# Mutating a minibinder against Microcystis mannan-binding lectin

The starting design, a 79-residue minibinder, sat with its second and third helices against the mannan-binding lectin from Microcystis.

Target sequence: MPNFSHTCSSINYDPDSTILSAECQARDGEWLPTELRLSDHIGNIDGELQFGDQNFQETCQDCHLEFGDGEQSVWLVCTCQTMDGEWKSTQILLDSQIDNNDSQLEIG

Starting design: SLKKLERLIQDFFKKYDPPPSLKKLLKKFLERFKKLKSSGAPSKKIKRAIRYAKNHAKKYPEYADFFRELFREAEKLVN

A model of the two together, with the target as the first chain:
């Protein structure tokens, strides 16, 4: 499992831009700023957030980060629209697919 | 017919092996469509499900011909 949260700090999310930002440790130990636009990689399928899709922000609202177990995991939590037009609370573990590669956030 | 809708999706998966997210969309669409039809749901709910899938299909212009046929068949089943 990718674990970017273990080598990154100051992890933040801007719902207007859908950009995940952090300071991540490079191979030489320096902490450098990096960004990843989550809307390029996450979509909403019938009220469920899904990697390998895009533009979740078009049908989701109230998106924010939640941190688990002493900041060992980072979740994107949203309220997303289903095919039936209902709004469903949903979450996706960002650590499951996001890596820090030499200070660069990327999909693993 | 509903059977034709299902066959279109199955043939699409076999021929193109689409991305997992598109597979999930189409499986969820078929599941919801079947449930709405069998429960006698109002046409408005069925049309909403079709519109939802149409909006997602815009992400995949390379499969436009498939989606055009799929949604044409789905719309025949609304009435």

On binder helix 2, K24 and K28 formed salt bridges with target E48, R32 paired with target D46 and D84, and F29 rested on target M83. On helix 3, R48, Y52 and H56 hydrogen-bonded to the lectin's backbone, while K59 paired with target D53. All structures and binding effects here are computed estimates that only experiments could confirm.

## S21R and R48K

The first mutant, S21R with R48K, came out behind the starting design in the prediction. Binder S21 had hydrogen-bonded to the backbone of target G52, and R48 to that of target D84. The mutant could not be placed reliably, so its contacts were unknown. Arginine may have been awkward in serine's place, or lysine may have missed the backbone bond. The starting design remained the current lead.

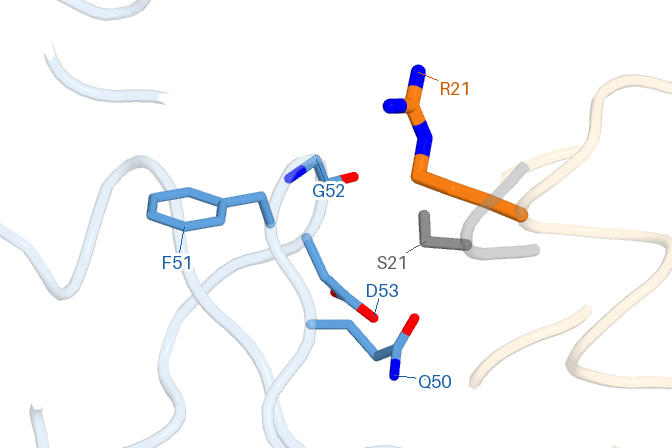
S21R near target Q50, G52 and D53, with the old side chain in gray, the new one in orange and target residues in blue. Throughout, dashed lines are the polar contacts of just the one model drawn; the discussion ignores those that don't recur across predictions.

## F29Q and R48Y

With F29Q and R48Y, the modelled interface deteriorated. Binder F29 had lain against target M83, and R48 against target D84 and G85, but no dependable arrangement emerged for their replacements. Polar glutamine was plausibly a poorer neighbour for methionine, though the tyrosine could also have been responsible.

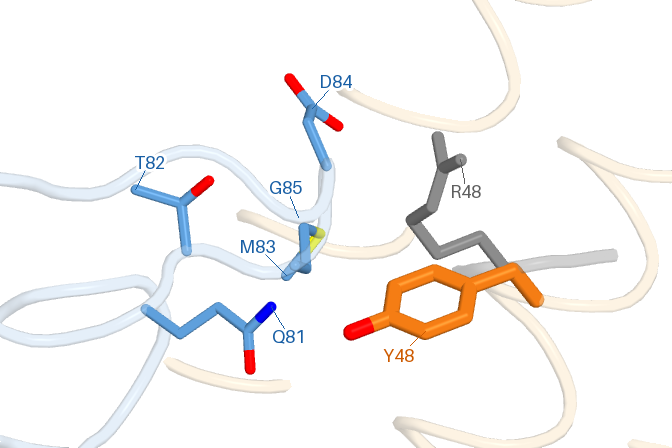
R48Y beside the target stretch from Q81 to G85.

## Y52F and K59R

Y52F combined with K59R came out ahead in the prediction and became the current lead. Binder Y52 had hydrogen-bonded to the backbone of target N44, D46 and Q81. Lacking the hydroxyl, F52 gave up those bonds and settled against target N44, I45 and M83. R59 kept the salt bridge to target D53 but lost a backbone bond to target Q54. A nonpolar ring may have suited the lectin's I45 and M83 better, although this pair alone could not assign the credit.

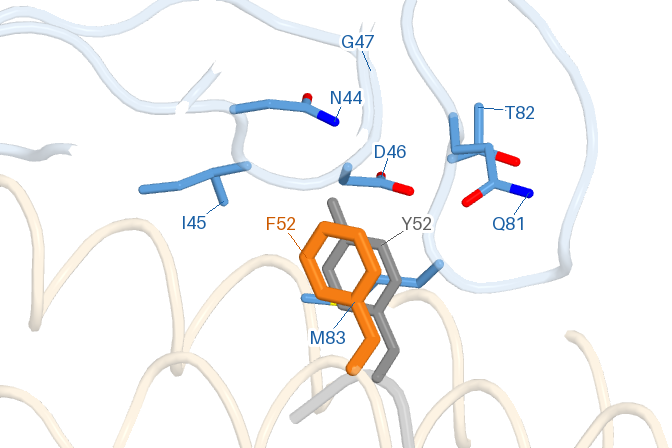
Y52F among target N44, I45, D46, Q81 and M83.

## R32A and Y60L

The mutant carrying R32A and Y60L fell behind the current lead in the prediction. Binder A32 still touched target M83, but the salt bridges to target D46 and D84 were gone, as was the backbone hydrogen bond between binder A49 and target M83. Loop position 60 made no lasting target contact with either side chain, so the lost charge pairing seemed the likelier cause.

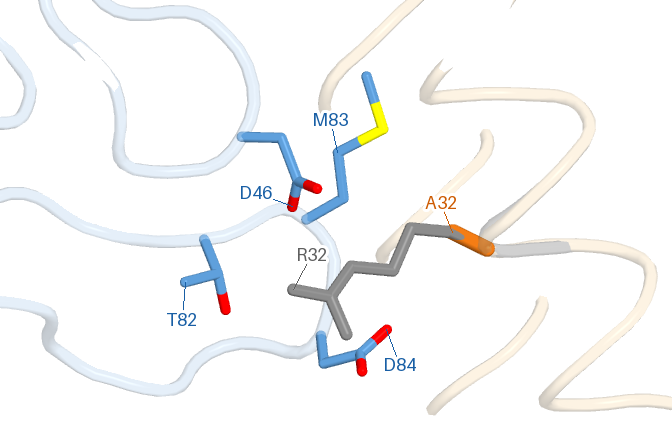
R32A next to target D46, M83 and D84.

## R32Y and Y60T

R32Y together with Y60T made the modelled interface deteriorate sharply. The binder's position became too uncertain to read contacts from. Tyrosine could not supply the positive charge that R32 had offered target D46 and D84, which may explain the loss. An indirect effect of T60 on the binder's loop was also possible.

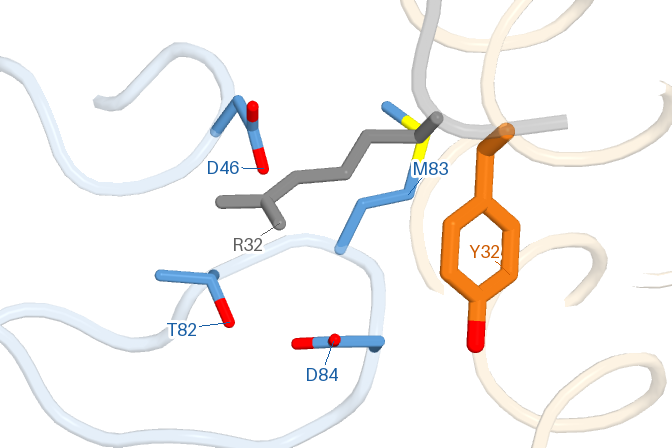
R32Y with target D46, T82, M83 and D84.

## A49G and R59K

After A49G and the reversion R59K, the design came out behind in the prediction. Binder A49 had nestled against target M83 and shared a backbone hydrogen bond with it, whereas G49 only grazed it. Binder F29 also lost that methionine, and R32 its salt bridge to target D46. Since K59 still paired with target D53, the likelier problem was glycine, which removes a methyl group and tends to loosen helices.

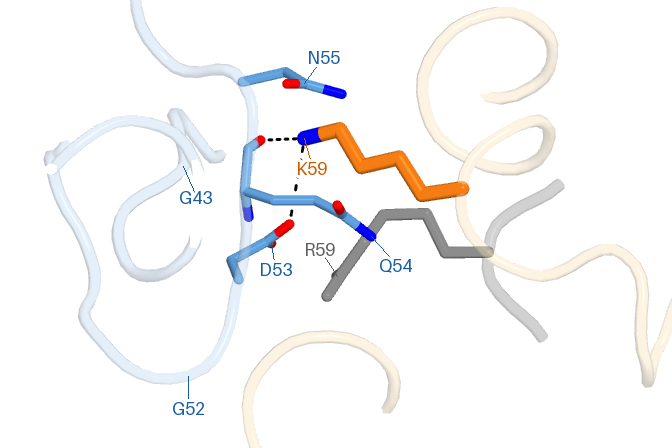
R59K near target G52, D53 and Q54.

## F29V and R48Q

Pairing F29V with R48Q put the mutant far behind in the prediction. In the current lead, F29 touched target M83 and R48 touched target G85; the mutant yielded no trustworthy placement. Valine is hydrophobic but short and poorly suited to helices, so it may have failed to reach the methionine. Its effect could not be separated from that of Q48.

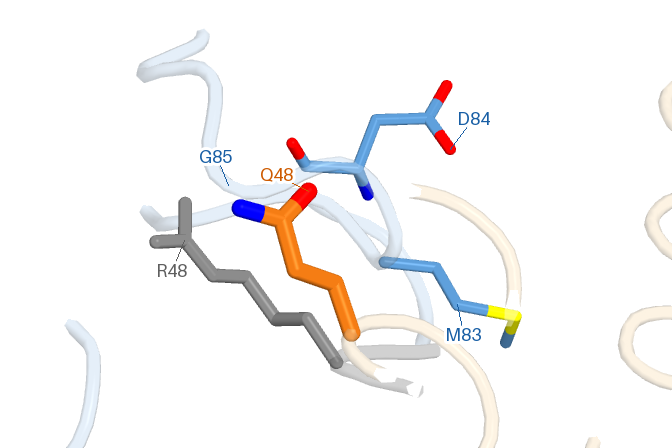
R48Q alongside target M83, D84 and G85.

## K28T

The single mutation K28T improved the modelled interface and was carried forward. Binder K28 had touched target I45 and D46 and formed a salt bridge with target E48. T28 gave up that bridge, kept the other contacts and added target M83. Elsewhere, binder F52 gained target T59, and H56 gained target I45. A compact side chain probably let the helices fit more snugly over the hydrophobic patch, outweighing the lost charge pair.

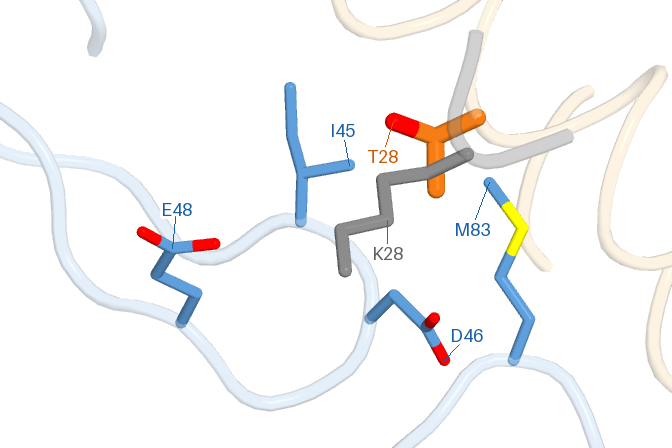
K28T among target I45, D46, E48 and M83.

## R59K

R59K on its own left the modelled interface about as good as before, and the current lead kept R59. Both side chains paired with target D53 and hydrogen-bonded to the backbone of target Q54. Arginine's extra salt bridge to target E58 apparently added little. This also pointed further toward A49G as the cause of the earlier loss.

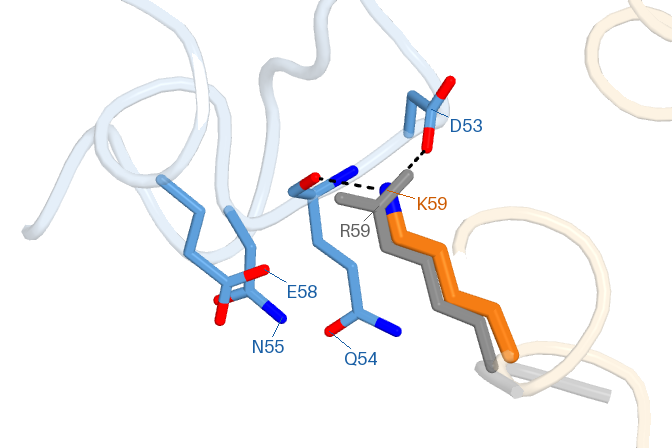
R59K beside target D53, Q54 and E58.

## L25A and R32K

The modelled interface deteriorated badly with L25A and R32K, and no clear binding arrangement emerged. Binder L25 had covered target I45, while R32 had bridged target D46 and D84. Alanine may have left the isoleucine uncovered, and lysine may have spanned two carboxylates less well than arginine's broad guanidinium group.

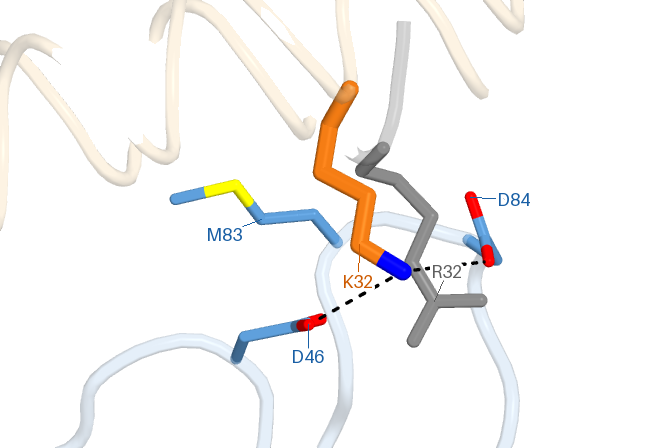
R32K near target D46, M83 and D84.

## F52Y

Restoring tyrosine through F52Y left the mutant behind in the prediction. Binder Y52 regained its bonds to the backbone of target N44, D46 and Q81, but lacked the phenylalanine's contacts with target I45 and T59. Binder T28 also lost target I45, and L36 and K45 lost interactions with target D84. This isolated the preference for phenylalanine and suggested that accommodating the hydroxyl cost more in fit than its hydrogen bonds returned.

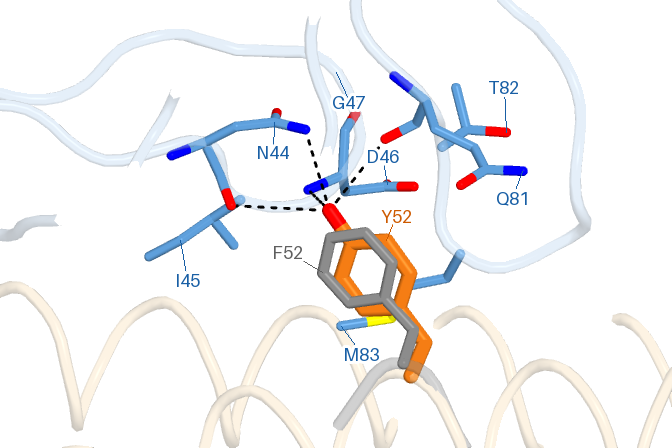
F52Y with target N44, I45, D46, Q81 and M83.

## K24R and R48N

With K24R and R48N, the design moved ahead in the prediction, and both mutations joined the current lead. Binder R24 kept the contact with target I45 and the hydrogen bond to target Q50, but not the salt bridge to target E48. N48 touched target D84 and no longer its neighbour G85, while binder F52 picked up target Q81. These contacts did not clearly explain the gain, and neither mutation was tested alone.

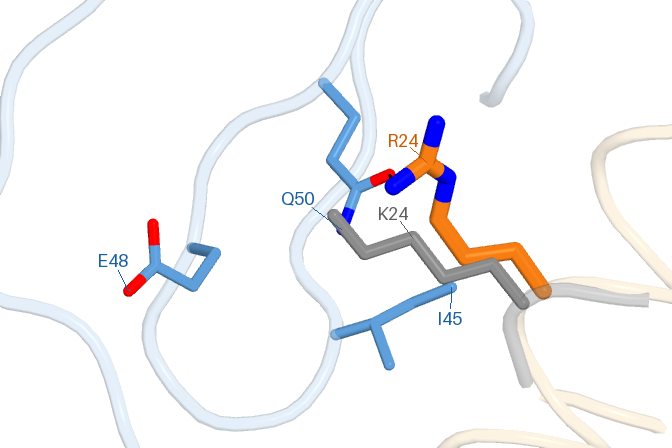
K24R next to target I45, E48 and Q50.

## H56K

H56K came out about level in the prediction and was not adopted. Binder H56 had leaned on target I45 and hydrogen-bonded to target D53, while K56 made only a salt bridge to that aspartate. The new charge pair seemed roughly to offset the lost packing.

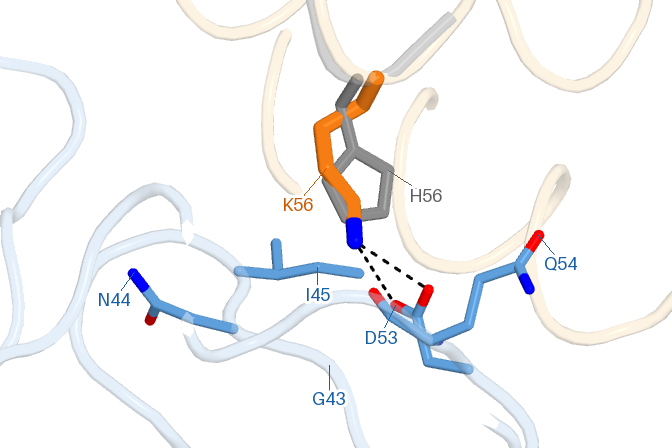
H56K near target N44, I45 and D53.

## S21I and H56K

When S21I accompanied H56K, the modelled interface improved, and this mutant became the current lead. Binder S21 had by now only brushed the lectin, whereas I21 lay against target I45, Q50 and D53. K56 paired with target D53 and hydrogen-bonded to the backbone of target N44. Because H56K alone had made little difference, the added packing from isoleucine probably drove the gain, perhaps in cooperation with the lysine.

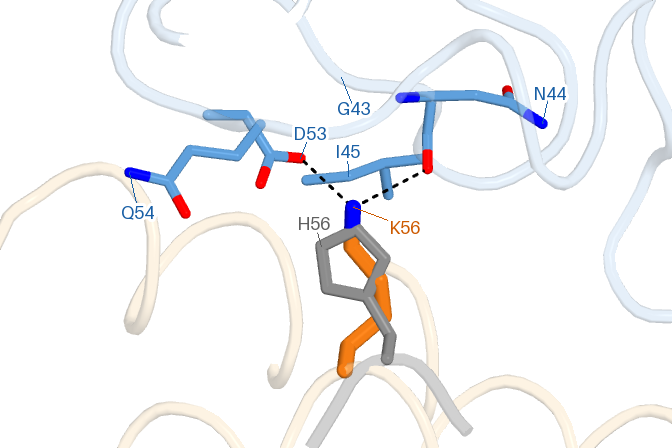
H56K with target G43, N44, I45, D53 and Q54.

## L25K and R59W

The L25K and R59W mutant finished far behind in the prediction, with its placement on the lectin unresolved. Binder L25 had touched target I45, and R59 had paired with target D53. Either mutation could have done the damage, since one put a charge beside a hydrophobic residue and the other removed an aspartate's partner.

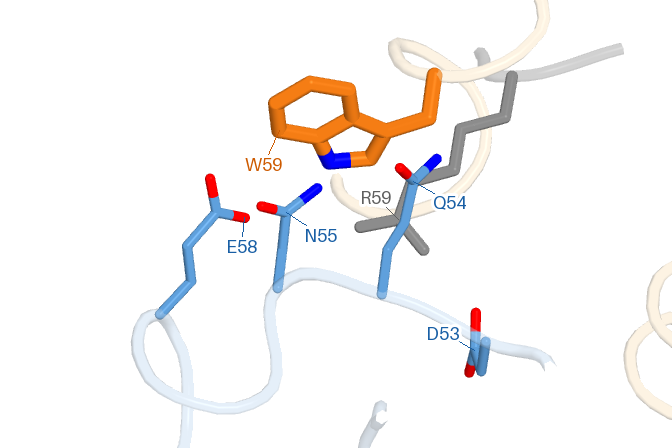
R59W beside target D53, Q54, N55 and E58.

## L25Y and K56A

L25Y plus K56A caused a large deterioration in the modelled interface. Binder Y25 kept target I45 and added target M83, but A56 lost both the salt bridge to target D53 and the backbone bond to target N44. Binder F52 exchanged target N44 and I45 for target T59 and Q81. The bulky tyrosine may have disturbed the packing, the missing lysine may have loosened helix 3, or both.

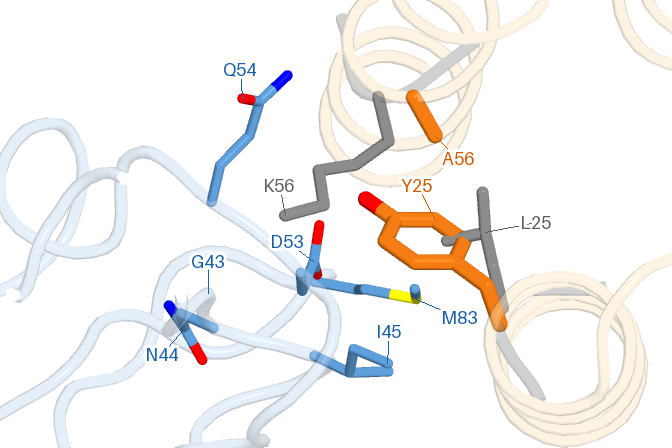
L25Y and K56A near target N44, I45, D53 and M83.

## The final design

The best design was the lead reached with S21I and H56K, which also carried K24R, K28T, R48N, Y52F and K59R. It came out far ahead of the start in the prediction, with a confidently modelled interface.

Final sequence: SLKKLERLIQDFFKKYDPPPILKRLLKTFLERFKKLKSSGAPSKKIKNAIRFAKNKAKRYPEYADFFRELFREAEKLVN

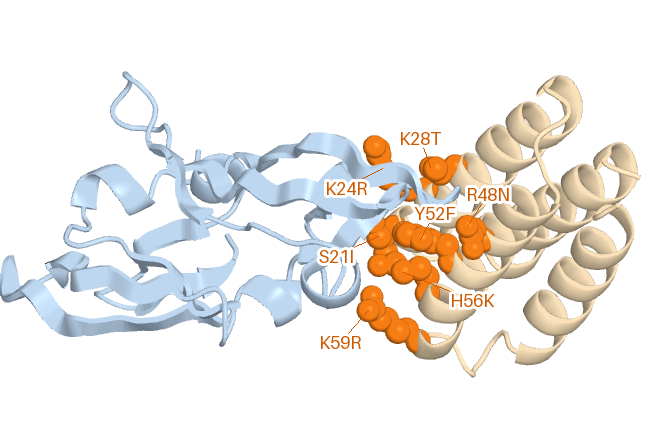
The whole final complex, with the target in pale blue, the binder in pale orange and side chains that differ from the start as orange spheres.

## What this target wants from a binder

The predictions favored close, largely nonpolar packing over target I45 and M83, supplied by binder I21, L25, T28, F29, A49 and F52. The clearest evidence was for compact threonine over lysine at binder position 28, and phenylalanine over tyrosine at 52, even though each gave up polar bonds.

Around that patch, they favored positive side chains facing aspartates: binder R32 for target D46 and D84, and binder K56 and R59 for target D53. Lysine did about as well at 59, as did histidine at 56 before I21 was introduced. Binder R24, bonded to target Q50, and N48, against target D84, were favored as a pair.

The predictions argued against replacing binder R32, shrinking F29 or making it polar, placing glycine at 49, putting a tiny, charged or aromatic residue at 25, and removing the partners of target D53. Those warnings all came from double mutants, so the blame at any one position remained an inference.